Client: The target, a bacterial ANTAR domain-containing protein, has a single tryptophan, set in a helix near its N-terminus. My starting design is an 86-residue minibinder with three helices.

Target sequence: MTAAVDRDYAARWEVDGARGHADTMCCLIDSATEHLDGAQRTCAEAILDRARLVLADLDRLAEVLR

Starting binder: MSKPSKAARKLLKSVKNAAENQLKLIEERGPENSPVYKPLKELLKVLEELEKSGLFSEDSEEILKIAEEYEKKLEERKEEIKKRLN

A model of the two together, with the target as the first chain:
């Protein structure tokens, strides 16, 4: 029981760290998209879509790993 | 005093370095034991795509606005977290 809880806690800590990285990246791209148009905006939006999927996966992992 | 795009590039590089360090630790400990391994690899792929895109490669007033907007969003998240904790 204690070893299983320790493993879940360590995994949650790793998820929280990765979530911070993903969140920062999403914020930077989102802000950039507001100031872009044309091909650069399309590129930024595609990258943002991928970044948000990573963040969503990490958010789901954080919920699962309480 | 630093140029706008330099600040955004430094922040992006800092995020990439931190993610790379986390991934290295996971690989040393055995990646099959970490549920973040796949998402973290995908994160690094996205960071590399972002670097190749050139979106943050030149100094511009747009980059300054991006950095300012990011700081605002971060501060708003800190305030929201404080309200939830009371």
């Amino acid at each position: 029981m204690t070893a299983a809880v320790d493993r879940d806690y360590a995994a949650r800590w790793e998820v929280d760290g990765a979530r911070g990285h993903a969140d920062t990246m999403c914020c930077l791209i989102d802000s950039a998209t507001e100031h872009l148009d044309g091909a650069q905006r399309t590129c930024a939006e595609a990258i943002l879509d991928r970044a948000r999927l990573v963040l969503a996966d990490l958010d789901r992992l954080a919920e699962v790993l309480r | 005093m630093s140029k706008p795009s330099k600040a955004a590039r430094k922040l992006l590089k800092s995020v990439k370095n931190a993610a790379e360090n986390q991934l290295k630790l996971i690989e040393e400990r055995g990646p099959e034991n970490s549920p973040v391994y796949k998402p973290l690899k995908e994160l690094l792929k996205v960071l590399e795509e972002l670097e190749k895109s050139g979106l943050f490669s030149e100094d511009s007033e747009e980059i300054l606005k991006i950095a300012e907007e990011y700081e605002k969003k971060l501060e708003e998240r800190k305030e929201e977290i404080k309200k939830r904790l009371n």

Consultant: All the structures and binding effects we discuss are computed, not measured. Each variant is compared with the baseline, the best design up to that point.

Client: Binder I81, in helix 3, has no stable contact with the target. What is the expected affinity change for I81Y?

Consultant: An increase, so I81Y enters the baseline. The tyrosine lies against that tryptophan, target W13, and binder R84 now meets target Y9. The larger ring probably reaches a surface that isoleucine misses.

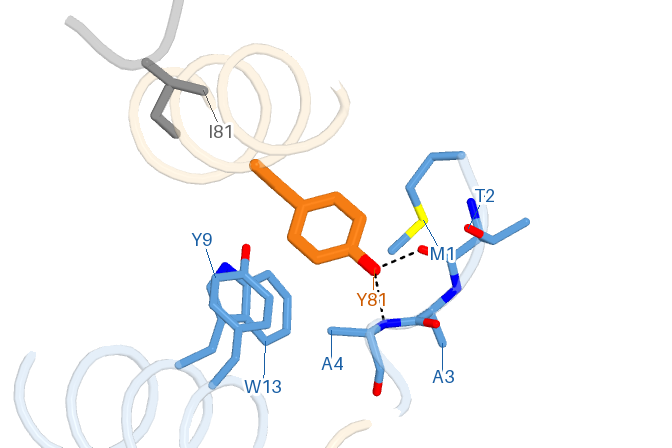
I81Y near target Y9 and W13, with the old side chain gray, the new one orange and target residues blue. Only one of the repeated predictions is pictured each time, with dashes for its possible hydrogen bonds; only those that persist from model to model count as bonds in the text.

Client: Nearby, binder R77 touches target W13 and G17 and hydrogen-bonds to the W13 backbone. Is R77Y predicted to strengthen or weaken binding?

Consultant: Neither; predicted binding stays about the same, and R77 remains. Tyrosine still covers both residues, and binder R84 gains contact with W13, perhaps offsetting the lost bond.

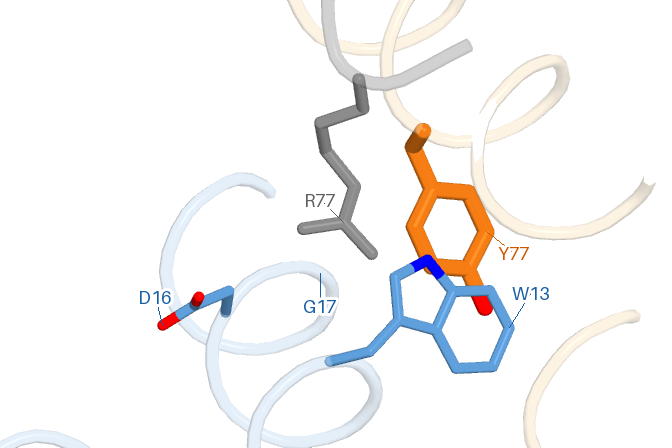
R77Y beside target W13, D16 and G17.

Client: Binder E49, in helix 2, touches target I47 and forms a salt bridge with target R50. Judge E49Y: does binding drop?

Consultant: No, it is predicted to hold steady, and E49 stays. Tyrosine leans on R50 and hydrogen-bonds to it, apparently a fair trade for the salt bridge.

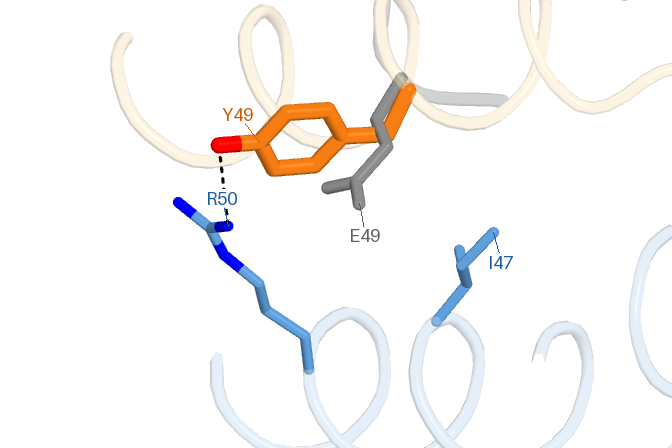
E49Y with target I47 and R50.

Client: Binder I66, in helix 3, rests on target C27. What would you anticipate from I66F?

Consultant: A decline in predicted binding, so I66 stays. Phenylalanine finds no lasting contact, binder R29 loses its salt bridge to target E14, and binder R77 loses its bond to the target W13 backbone. The ring may fit poorly and disturb the wider interface.

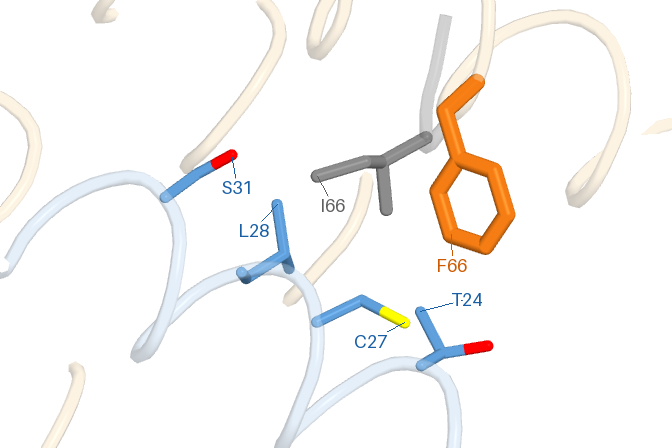
I66F near target T24, C27, L28 and S31.

Client: Can you tell me whether Y81F damages the interface, given that the tyrosine sits on target W13?

Consultant: No, binding is expected to hold, and the baseline keeps Y81. Phenylalanine also sits on W13, suggesting that the ring matters more than the hydroxyl.

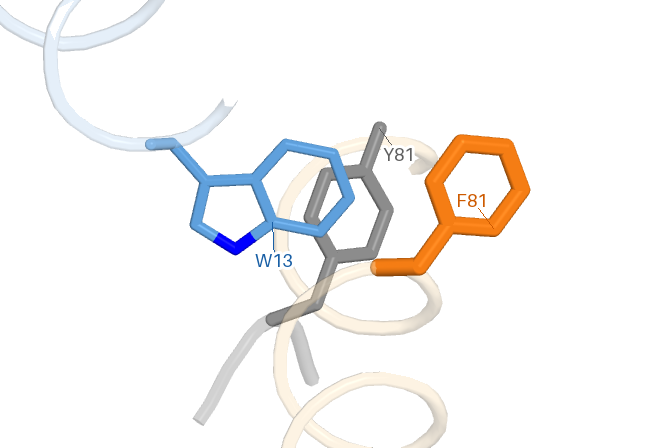
Y81F beside target W13, with the old binder overlaid on the new pose.

Client: Binder P39, in helix 2, contacts target L58, while binder L74, in helix 3, only grazes target H21. How is affinity expected to change with P39L+L74E?

Consultant: It is expected to rise, and both changes join the baseline. Leucine reaches target D57 as well as L58, the glutamate still just skims H21, and the backbone of binder R77 gains a hydrogen bond to target W13. Leucine plausibly offers more surface and a more regular helix than proline, but neither change is seen alone, so neither can take the credit.

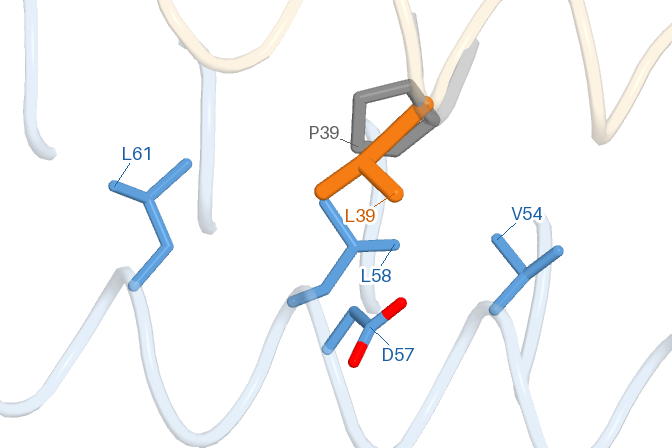
P39L among target V54, D57, L58 and L61.

Client: In binder helix 2, L40 touches target A18, and K45 hardly reaches target R50. Does L40I+K45R strengthen or weaken predicted binding?

Consultant: Neither, so the baseline stands. Isoleucine keeps the A18 contact and arginine stays at the fringe of R50, as one might expect of conservative changes.

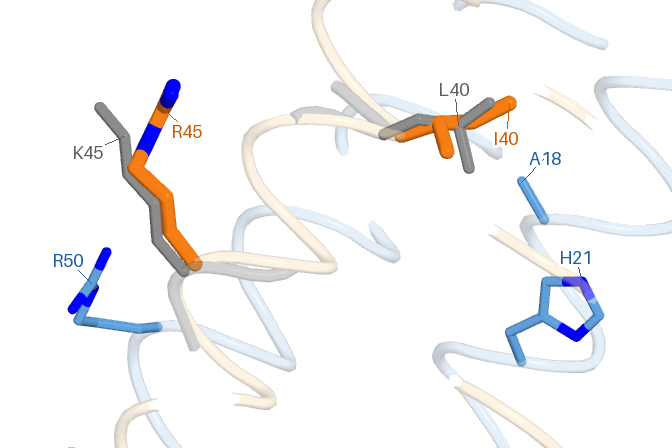
L40I+K45R with target A18, H21 and R50.

Client: Judge L40F, which replaces that same leucine on target A18: does binding drop?

Consultant: Yes, it drops in the prediction, and L40 stays. Phenylalanine touches target E14 as well as A18, and other contacts appear elsewhere, so the contacts don't explain the decline. With isoleucine tolerated, the spot may simply suit a smaller, aliphatic side chain.

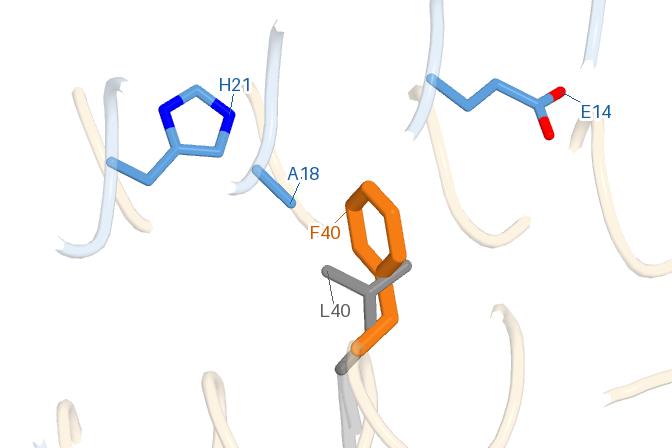
L40F near target E14, A18 and H21.

Client: Binder Q22, in helix 1, hydrogen-bonds to target H21 and the backbone of target E14. If you tried Q22E, what would you anticipate?

Consultant: Essentially no change in modelled binding, so Q22 remains. Glutamate keeps the H21 bond but loses the backbone one, presumably because it lacks the amide donor. That bond seems dispensable here.

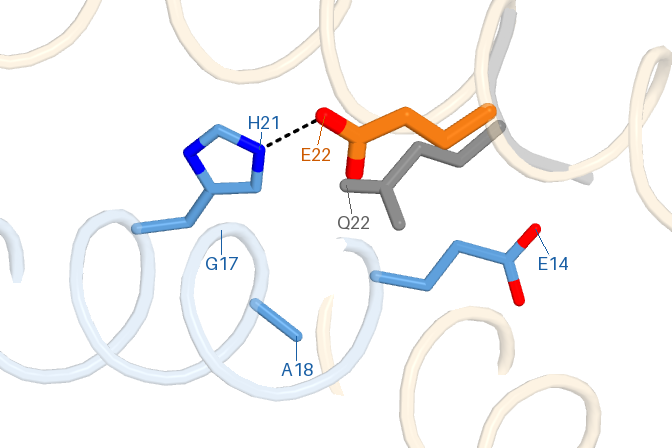
Q22E with target E14, G17, A18 and H21.

Client: In the current baseline, binder Y81 touches both target Y9 and W13. Would Y81F harm the interface now?

Consultant: No, predicted binding again holds, and Y81 stays. Phenylalanine contacts both aromatic residues, so the hydroxyl still appears optional.

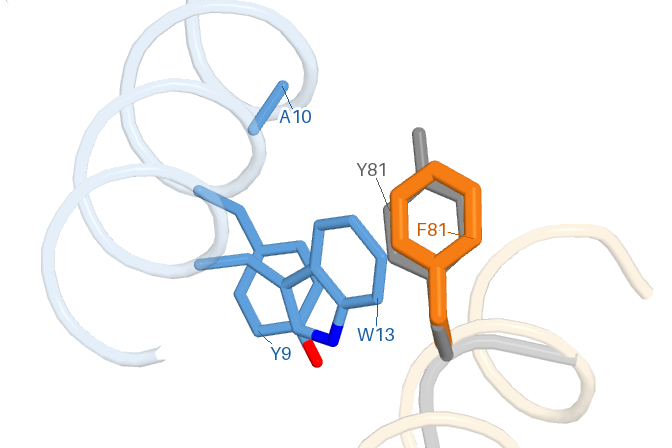
Y81F beside target Y9, A10 and W13.

Client: Binder L55, in the loop after helix 2, nestles against target L36, Q40 and A44. What affinity change is expected for L55A?

Consultant: None to speak of, and L55 is retained. Alanine only brushes target A32, L36 and Q40, which suggests that leucine's packing here contributes little.

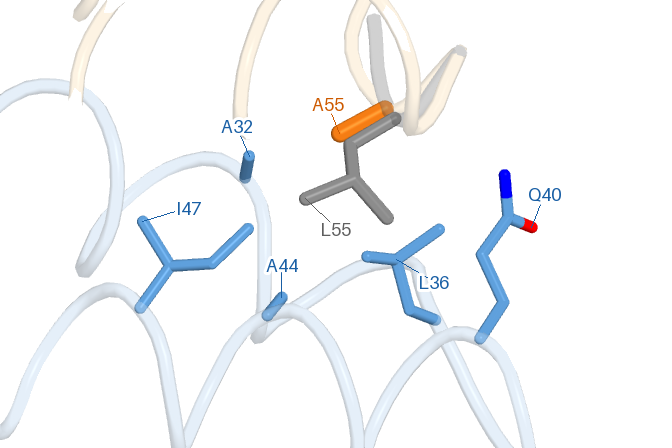
L55A near target A32, L36, Q40 and A44.

Client: Binder R77 now lies along target W13, D16 and G17, hydrogen-bonding to W13 through both backbone and side chain. Is R77Y predicted to strengthen or weaken binding on this baseline?

Consultant: Predicted to weaken it, so R77 stays. Tyrosine touches W13 and G17 but gives up D16 and the hydrogen bonds. Binder Y81 also loses target Y9, and binder Q22 its bond to target H21. The same change is neutral on the earlier baseline, perhaps because arginine does less there.

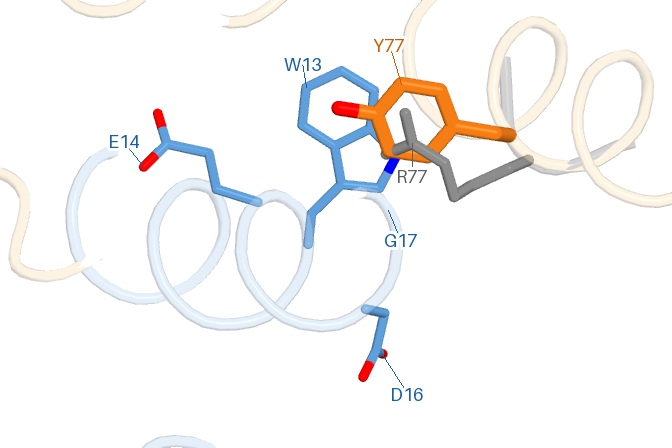
R77Y with target W13, E14, D16 and G17.

Client: Judge Y81E, at the binder position resting on target Y9 and W13: does binding fall?

Consultant: Yes, computed binding falls, and Y81 is kept. Glutamate touches W13 but not Y9, and binder R77 loses its hydrogen bonds to W13. A charged carboxylate probably suits this aromatic patch less well than either ring does.

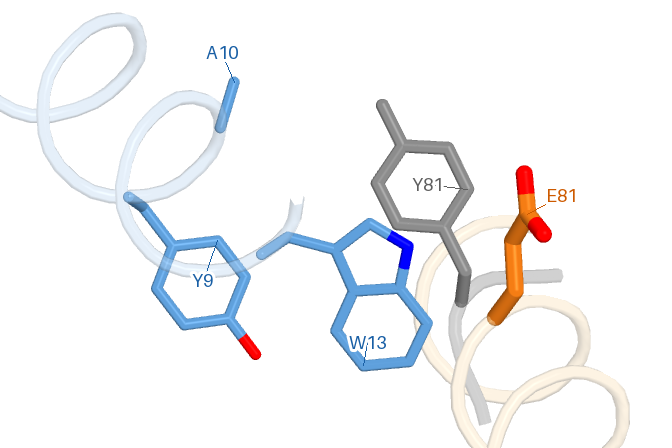
Y81E beside target Y9, A10 and W13.

Client: Binder E62, in helix 3, touches and hydrogen-bonds to target S31, close to the like charge of target E34. What would you anticipate from E62D?

Consultant: Essentially the same predicted binding, so E62 stays. The shorter aspartate loses S31 and remains near E34, implying that the S31 bond is worth little.

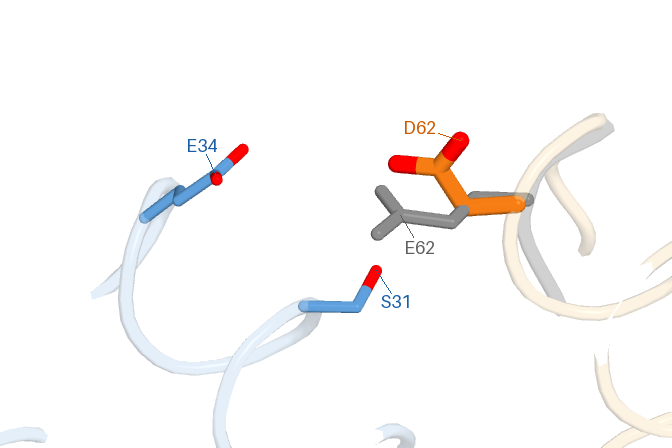
E62D with target S31 and E34.

Client: Binder L55 contacts target L36, Q40 and A44. Binder Y70, in helix 3, lies on target H21 and T24 and hydrogen-bonds to the histidine. Could you tell me whether L55Y+Y70I damages the interface?

Consultant: Yes, binding is predicted to suffer badly, and neither change is kept. The new tyrosine adds target C43 and I47, but isoleucine retains only T24, and binder E62 lets go of target S31. Losing H21 may be costly, or the bulkier loop residue may displace its neighbours; this variant cannot separate the two.

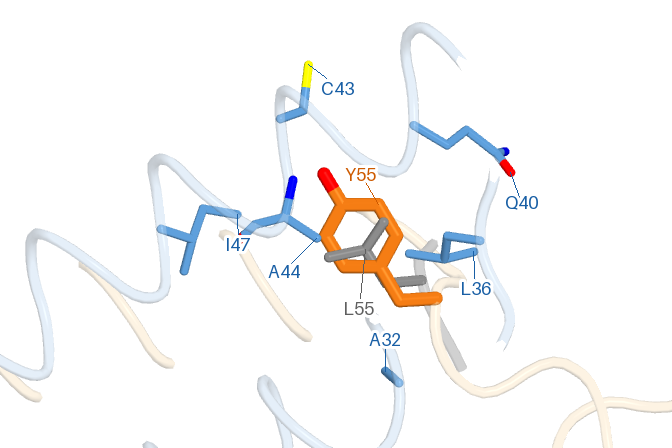
L55Y among target L36, Q40, C43, A44 and I47.

Client: Binder V15, in helix 1, also touches target H21. What is the expected affinity change for V15Y?

Consultant: A large decrease, so V15 remains. Tyrosine meets target M25 instead of H21, and a new salt bridge from binder R77 to target D16 does not compensate. The ring is probably too big for the space valine occupies.

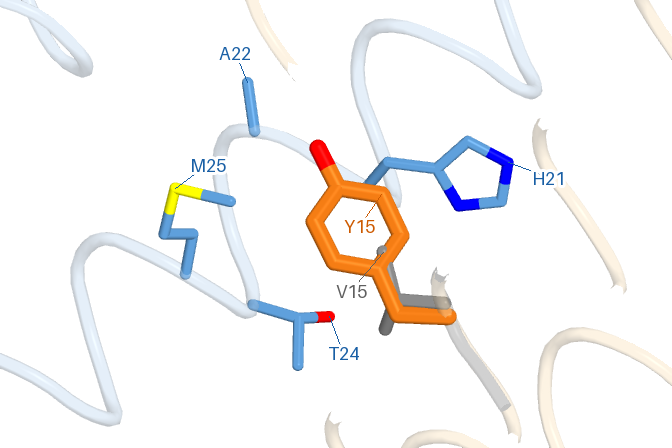
V15Y near target H21, A22, T24 and M25.

Client: Binder P31, in the loop after helix 1, makes no lasting target contact. Is P31D predicted to strengthen or weaken binding?

Consultant: Predicted to strengthen it, so P31D joins the baseline. Aspartate makes no lasting contact either, but binder Q22 gains packing and a further hydrogen bond with target E14, and binder R84 forms a salt bridge with target D6. The effect looks indirect, possibly through loop shape or charge, and the contacts leave the cause open.

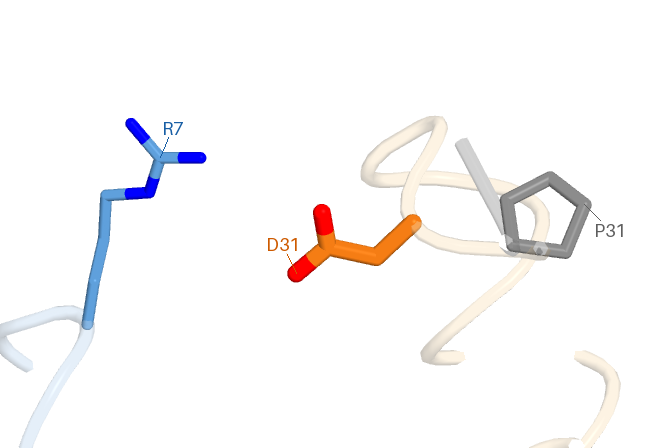
P31D with target R7.

Client: Binder R77 still engages target W13, D16 and G17, while its helix neighbour E80 only skims target Y9. Judge R77V+E80I: does binding drop?

Consultant: Yes, predicted binding drops steeply, and the baseline stands. Neither new side chain settles on the target, the binder shifts position, and binder Q22 loses its added contacts with target E14. Removing arginine's hydrogen bonds and packing is a plausible cause, though E80I may contribute.

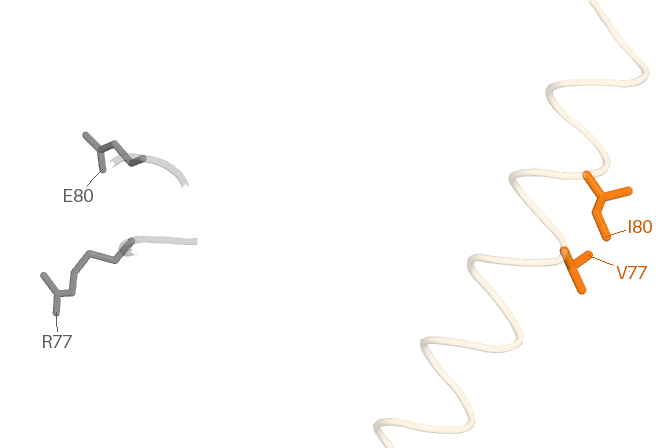
R77V+E80I, with the old binder overlaid on the new pose and no target residue near enough to draw.

Client: Which design comes out best overall?

Consultant: The one carrying I81Y+P39L+L74E+P31D. It is predicted to bind far better than the start, and its interface is modelled with confidence.

Its sequence: MSKPSKAARKLLKSVKNAAENQLKLIEERGDENSPVYKLLKELLKVLEELEKSGLFSEDSEEILKIAEEYEKKEEERKEEYKKRLN

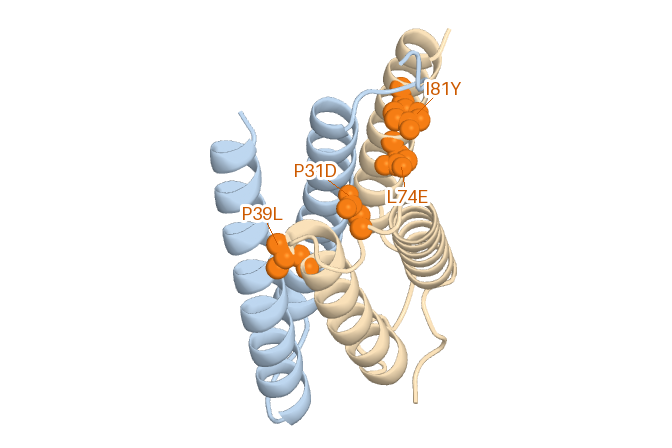
The final complex, with the target pale blue, the binder pale orange and the side chains changed from the start as orange spheres.

Client: So what does this target want from a binder?

Consultant: The predictions favor an aromatic ring at binder position 81, tyrosine or phenylalanine, against target Y9 and W13, with arginine at 77 hydrogen-bonding to that same tryptophan. In the middle of the interface they favor modest aliphatic side chains on the binder: valine at 15 on target H21, leucine or isoleucine at 40 on target A18, and isoleucine at 66 on target C27. Aspartate is preferred to proline at binder loop position 31.

On the evidence of paired changes only, they also favor binder L39, on target D57 and L58, together with binder E74, and keeping binder Y70 on target H21. Binder positions 22, 45, 49 and 62 tolerate the changes tried, and 55 accepts alanine. What the predictions advise against is a bulky ring at binder 15, 40 or 66, glutamate at 81, and giving up arginine at 77 once its hydrogen bonds are fully formed.